Designing a nanobody against a GAF domain-containing protein

The target is a GAF domain-containing protein from Bacillaceae.

Target sequence: MKKSDFLDGLRLEIGLAYDYAENKDDFMVRVLKTIHAINKKKVILTIHSYNQGEYTLSYALGMKGLSKEEEELGRGFLFINRLKAVTYVRKNRDHVLFLPLYEEGEAAYVITIKLIGIDYEFTKQDMIFADELIHFIESKRSSF

Starting nanobody, numbered sequentially along the chain: EVQLVESGGGLVQAGGSLRLSCVASGITISGKNMAWYRQPPGNERDWVATIIYEYVIYADSVKGRFTVSRDNAKNTLYLQMNSLEPEDTATYYCWDDKNKIWGQGTLVTVSS

Structure prediction before any mutation:
């Protein structure tokens, strides 16, 4: 499958998530479920939300029980690192994507995607794809 | 009392290498969110790198040249700096996220 076809499919599914969502928070949960459905066995997803200068874990989806590492990844990214862009890091076969989402010029959420036991290397095109996806998510979220 | 002590700074020629150390006491650094920052002479502190468990995020200006690691047995965070450039001249600081503390800094001077 070409990445453009996969991206179009994901955009369609996220558009449907928007159509059914009751509010911004419900939309974000539906987006997480859509992304998780790509590979349920190897994906852990968290959302940390921002509230009065603190980031707290607001939602988690994936493998049974979060490790201490998984609970802290999104908080650590946003609190120490003021990056506003999709960020990728790797350790051995484990991959972590940080997708910050902004509301009125501030980060309101970070979606953290941990992929476990994957030999695939992320490419520049994969990062462009992730960036396009988060911008699409931001666009739909801002329409509420 | 939680303390961070940086060391390993000095004078080095452009293209050279240095390894900085940040020894922690009063806390165990394993699994902690920590960072390296630097303050160039006459400028504000700039972010260099962050370690979250075993994942490291680097500023674009140092990516590929600097490497962060930690030795849990020695309770020490490291910054390996390679291919040093004059713009890397700064006082380097270690930061502990949980306790909101800085070390006292270690000066790196890179000559041309």
């Amino acid at each position: 499958m070409k990445k453009s076809d996969f991206l179009d499919g994901l955009r369609l599914e996220i558009g449907l998530a928007y159509d059914y969502a009751e509010n911004k928070d419900d939309f974000m949960v539906r987006v997480l479920k859509t992304i998780h459905a790509i590979n349920k066995k190897k994906v852990i997803l968290t959302i940390h939300s921002y509230n009065q200068g603190e980031y707290t874990l607001s939602y988690a989806l994936g493998m049974k029980g979060l490790s201490k590492e998984e609970e802290e990844l999104g908080r650590g990214f946003l609190f120490i690192n003021r990056l506003k862009a999709v960020t990728y890091v790797r350790k051995n076969r484990d991959h972590v994507l940080f997708l910050p989402l902004y509301e009125e010029g501030e980060a309101a959420y970070v979606i953290t995607i941990k992929l476990i036991g994957i030999d695939y290397e992320f490419t520049k095109q994969d990062m462009i794809f992730a960036d396009e996806l988060i911008h699409f998510i931001e666009s739909k979220r801002s329409s509420f | 009392e939680v303390q961070l002590v940086e060391s390993g700074g000095g004078l080095v020629q452009a293209g050279g290498s240095l390894r900085l150390s940040c020894v922690a006491s009063g806390i165990t650094i394993s699994g902690k969110n920590m960072a390296w920052y630097r303050q160039p002479p006459g400028n504000e502190r700039d972010w260099v790198a962050t370690i979250i468990y075993e994942y490291v995020i680097y500023a674009d200006s140092v990516k590929g040249r600097f490497t962060v690691s930690r030795d849990n047995a020695k309770n020490t965070l490291y910054l390996q700096m390679n291919s040093l450039e004059p713009e890397d001249t700064a006082t380097y600081y270690c930061w502990d996220d949980k306790n909101k503390i800085w070390g006292q800094g270690t000066l790196v001077t890179v000559s041309s």

All structures and effects on binding below are a model's informed guesses, computed rather than measured.

We begin with N33Y+I57M in the binder. N33, in CDR1, grazes target E72, R75 and G76, while I57, in CDR2, brushes target F77, L83, T87, V89 and F98. Our model suggests that the pair greatly hinders recognition of the target. It finds no reliable pose. Tyrosine may be too bulky, or methionine too flexible, but the two swaps cannot be separated.

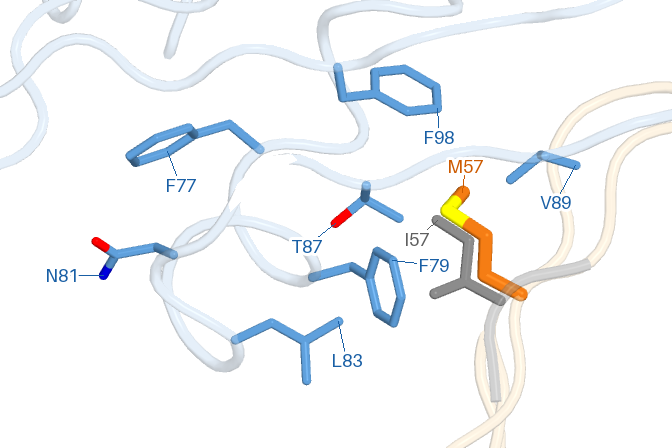
I57M near target F77, T87, V89 and F98, with the old side chain gray, the new one orange and target residues blue. Throughout, dashed lines are the polar contacts of just the one model drawn; the text goes by what most predictions agree on, which may be fewer bonds.

The next swap is D97W. Binder D97, in CDR3, forms a salt bridge with target R75 and rests against F79. The mutation severely compromises predicted affinity. The binder's placement becomes uncertain, perhaps because tryptophan both removes the charge pair and crowds the target helix.

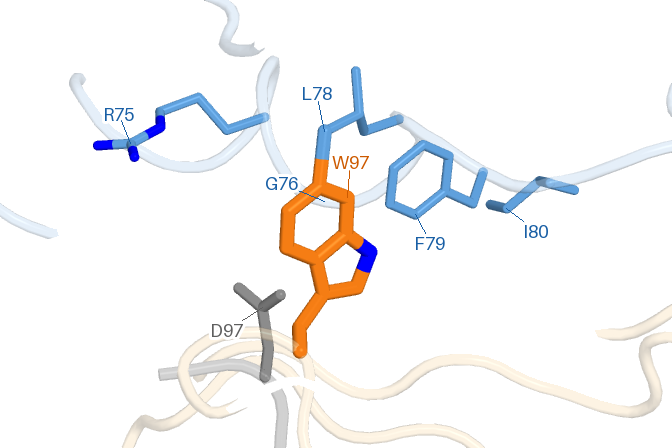
D97W beside target R75, F79 and I80.

In V56S+K100H, binder V56 in CDR2 only skims target V89, and K100 in CDR3 lies near the similarly charged target R75. Computed against the best design so far, still the starting one, the outcome is about flat. S56 still skims V89 and H100 finds no lasting partner, so both positions look peripheral. Neither swap is kept.

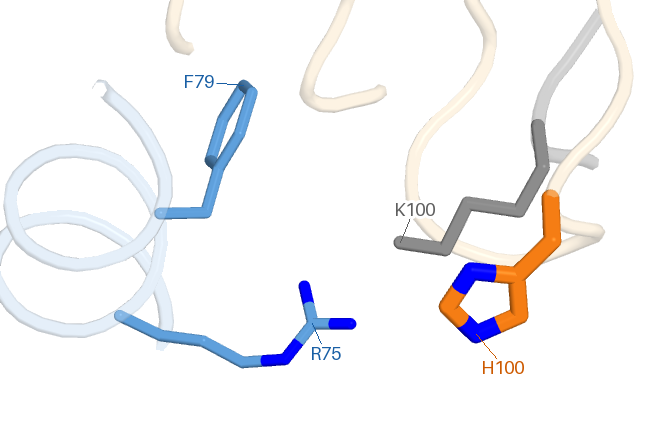
K100H near target R75 and F79.

Y53F+V56T changes two CDR2 residues. Binder Y53 lies against target K68 and E69, and V56 has its slight contact with V89. With both swaps in place, predicted binding falls, and no dependable pose emerges. Tyrosine's hydroxyl may suit its charged neighbours, though V56T could also be responsible.

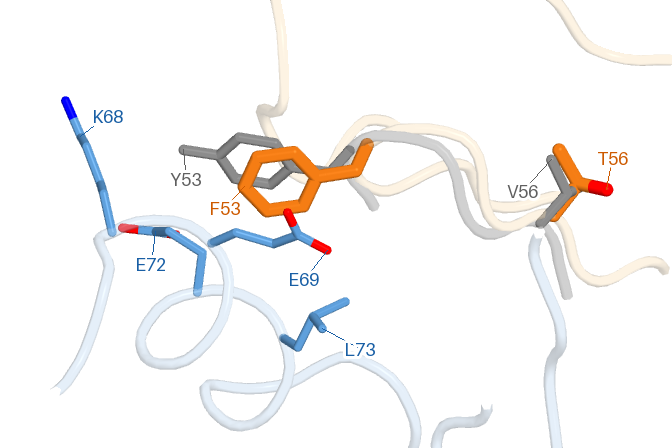
Y53F+V56T with target K68, E69, E72 and L73.

E54D shortens a binder CDR2 side chain that leans on target K91 and forms a salt bridge with it. The thing to know about this swap is that it leaves the modelled interaction essentially alone. Aspartate preserves both contacts, presumably because the flexible lysine can reach either acid. The starting design stays.

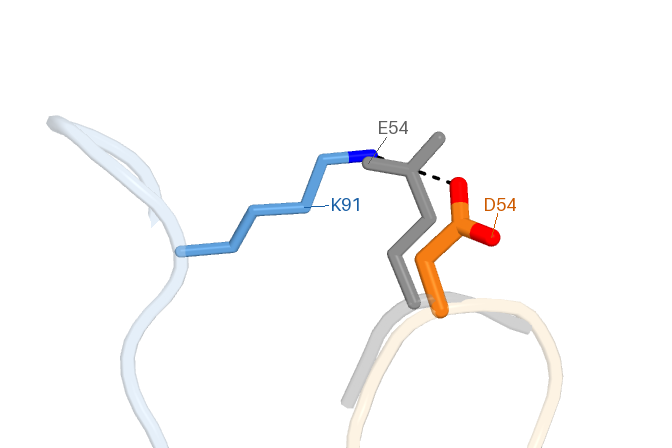
E54D next to target K91.

E54D+Y55R repeats that swap at the K91 contact and also replaces binder Y55, a CDR2 residue nestled against target L73, V89, R90, K91 and V96. The model suggests that this strongly hinders recognition, and it cannot place the binder with confidence. Since E54D alone is neutral, Y55R is the likely cause. It trades a ring suited to nonpolar surfaces for a positive charge beside two basic target residues.

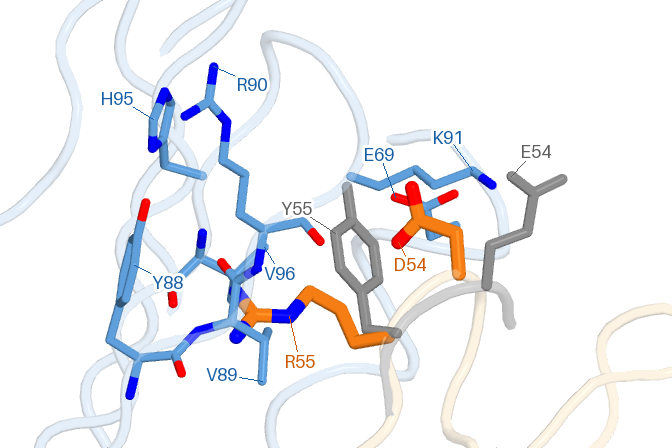
E54D+Y55R overlaid on the earlier design's pose, with target V89, R90, K91 and V96.

A35I enlarges a binder CDR1 residue that just reaches target I80. The mutation compromises predicted affinity and leaves the pose unresolved. There may simply be too little room for a branched side chain.

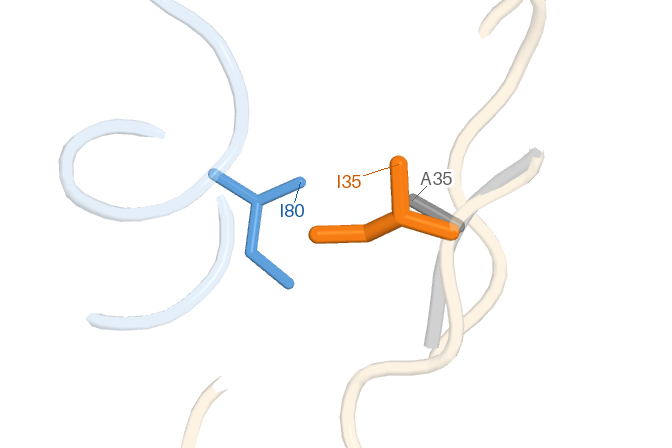
A35I overlaid on the earlier design's pose, beside target I80.

D97S returns to the binder aspartate that pairs with target R75 and touches F79. Against the best design so far, the computed outcome is negative for binding, with no trustworthy pose. Serine gives up the charge and probably offers too little nonpolar surface to compensate.

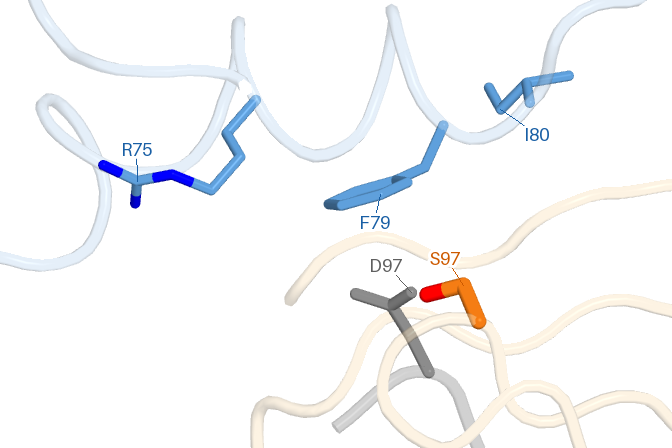
D97S with target R75, F79 and I80.

N33S+E54T alters binder N33, loosely touching target E72, R75 and G76, and binder E54, the salt-bridge partner of K91. With these in place, predicted binding rises. S33 makes a hydrogen bond to target E72, T54 stays against K91 without the salt bridge, and binder I52 gains contact with E72. A small hydroxyl side chain may fit more closely against the helix, although neither swap is tested alone. This becomes the best design so far.

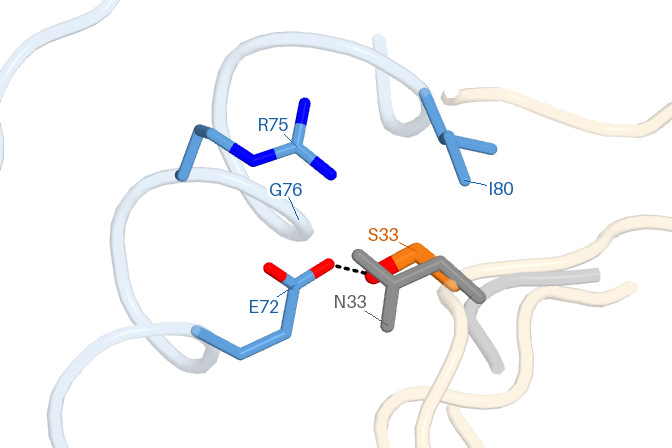
N33S with target E72, R75, G76 and I80.

On that background comes T50V+D97P+K100R. Binder T50, in CDR2, touches target I80. D97 pairs with target R75 and contacts F79, but now also sits near the negative E72, while binder K100 rests on F79. This trio strengthens the predicted interaction. V50 reaches target I80 and L83, P97 lies against F79 and I80, and R100 has no stable contact. Elsewhere, binder T54 gains a hydrogen bond to target K91. Proline may repay the lost salt bridge by supplying a compact nonpolar ring and removing repulsion from E72, but the credit cannot be assigned to one swap. All three are carried forward.

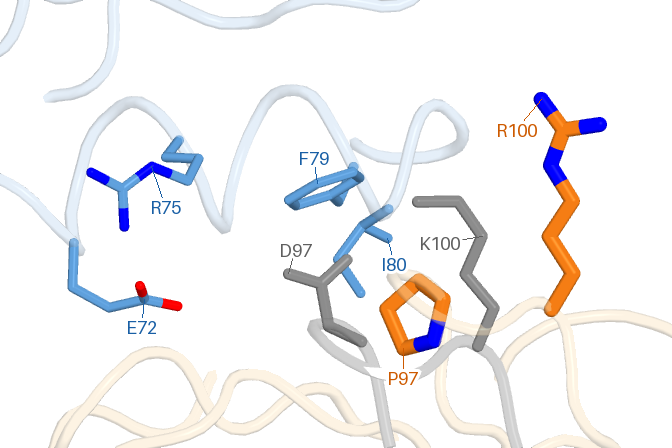
D97P+K100R with target E72, R75, F79 and I80.

V50T restores threonine where the binder's valine touches target I80 and L83. Our model suggests that this enhances recognition. T50 keeps only I80, while binder S33, W47 and I52 gain contacts with target F79, I80 and E72 respectively. Other contacts disappear, including a hydrogen bond from binder Y55 to target E69, so the contacts give no clear explanation. The result does imply that the previous gain comes from D97P, K100R or both. This variant is now the best design so far.

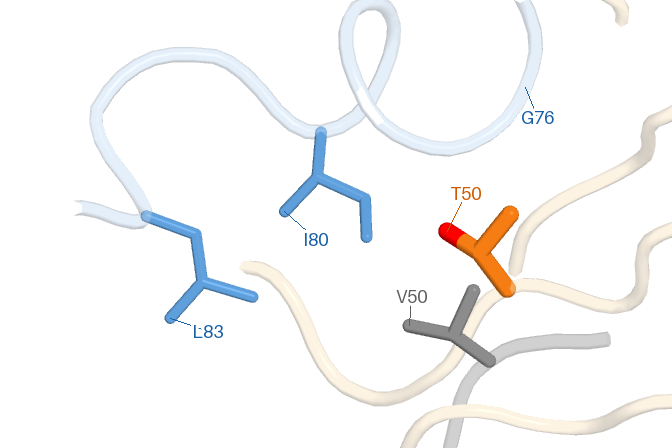
V50T near target G76, I80 and L83.

I57R replaces a binder isoleucine that by now is settled against target F77, I80, T87 and F98. The mutation sharply compromises predicted affinity, and no convincing pose remains. A long, charged side chain is probably costly to bury in this largely hydrophobic patch.

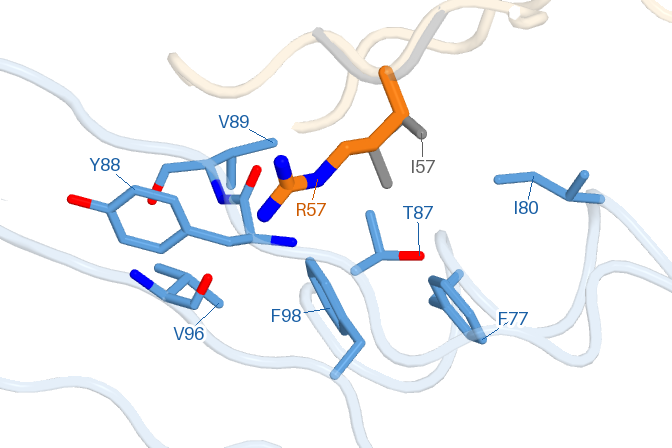
I57R overlaid on the earlier design's pose, with target F77, I80, T87 and F98.

Y53N removes the binder ring that spans target K68, E69 and E72. Compared with the best design so far, the computed outcome is negative. N53 touches only E69, and neighbouring binder Y55 loses its own contact with that residue. Polarity alone seems insufficient, as asparagine covers much less of the helix.

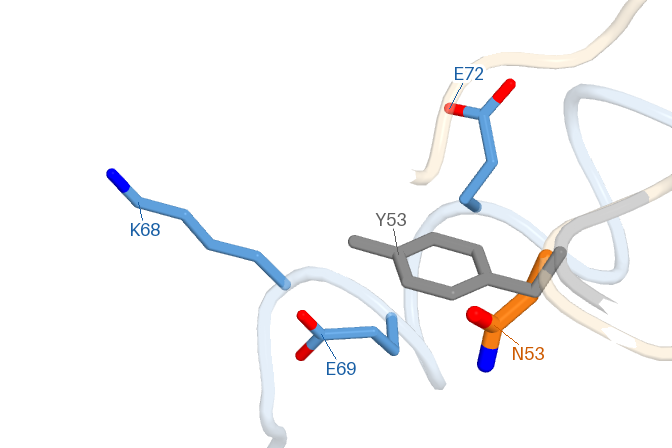
Y53N with target K68, E69 and E72.

Y53K+K98L replaces the same tyrosine over target K68, E69 and E72, along with binder K98, a CDR3 residue at the edge of target F79. With these swaps, predicted binding falls steeply and the model settles on no firm pose. Lysine might seem a match for two glutamates, but it lacks the flat ring and brings its charge near K68. K98L may contribute too.

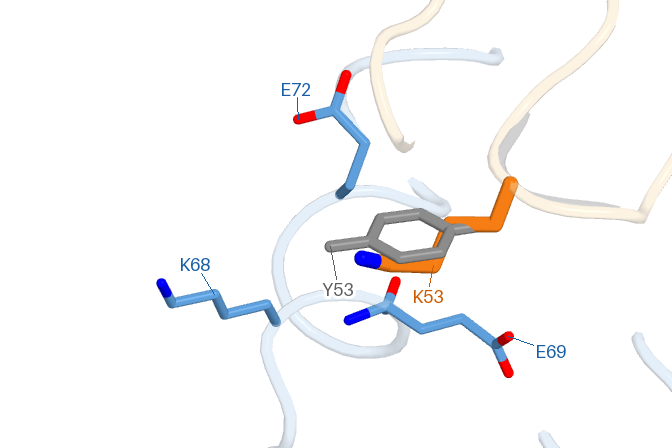
Y53K overlaid on the earlier design's pose, with target K68, E69 and E72.

Y53F+Y55G changes both binder Y53, on that charged stretch, and Y55, which contacts target E69, L73, V89, K91 and V96. The pair greatly weakens the modelled interaction, leaving the binding mode undefined. Glycine removes a side chain that links the target's helix and strands, a plausible cause, though Y53F may add to the loss.

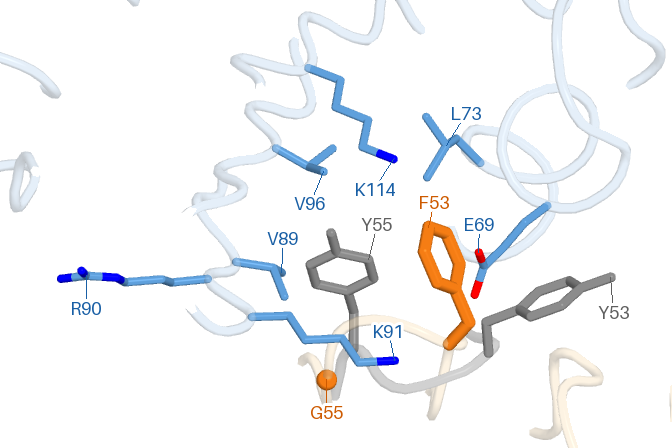
Y53F+Y55G with target E69, L73, V89, K91 and V96.

Y55M+I57H+P97F alters three binder contacts: Y55 around target L73, V89 and V96, I57 against F77, I80, T87 and F98, and P97 on F79. The model suggests that the combination badly hinders recognition, and it yields no credible pose. Losing the tyrosine ring, adding polarity at 57 and adding bulk at 97 could each be to blame.

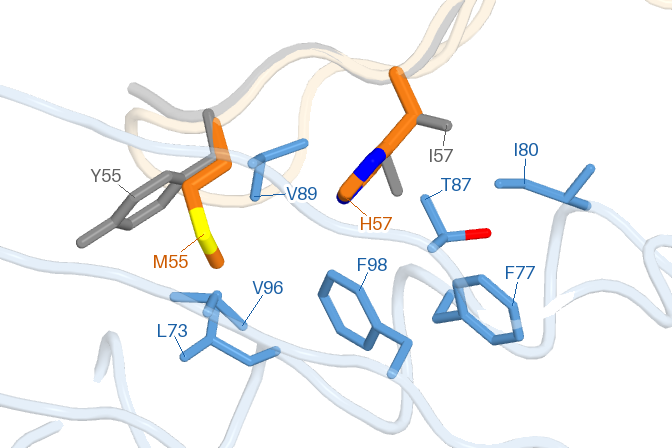
Y55M+I57H overlaid on the earlier design's pose, with target L73, F77, V89, V96 and F98.

The best design overall carries N33S+E54T+D97P+K100R, with T50 restored. It is predicted to bind far better than the start, and its interface is modelled with confidence.

Final sequence: EVQLVESGGGLVQAGGSLRLSCVASGITISGKSMAWYRQPPGNERDWVATIIYTYVIYADSVKGRFTVSRDNAKNTLYLQMNSLEPEDTATYYCWDPKNRIWGQGTLVTVSS

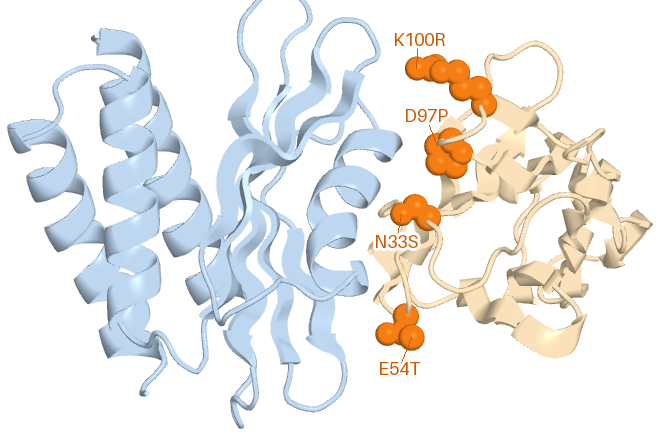
The final complex, with the target pale blue, the binder pale orange and side chains that differ from the start as orange spheres.

For this target, the predictions favor an interface carried mainly by CDR2. They favor tyrosine at binder position 53 across target K68, E69 and E72, another at 55 against L73, V89, K91 and V96, and a branched hydrophobic residue at 57 against F77, I80 and F98. Binder W47, T50 and I52 complete the contact with target L73, G76, I80 and L83, and threonine is preferred to valine at 50.

Around that core, the model favors compact binder side chains: serine at 33 to hydrogen bond with target E72, threonine at 54 to do the same with K91, and proline at 97 against F79. Each arrives with other swaps, so its individual worth is uncertain, but neither starting salt bridge appears essential. Positions 56 and 100 seem more permissive. The predictions argue against positive charge at binder 55 or 57, against losing either tyrosine ring, and against bulk at 35, 97 and possibly 33.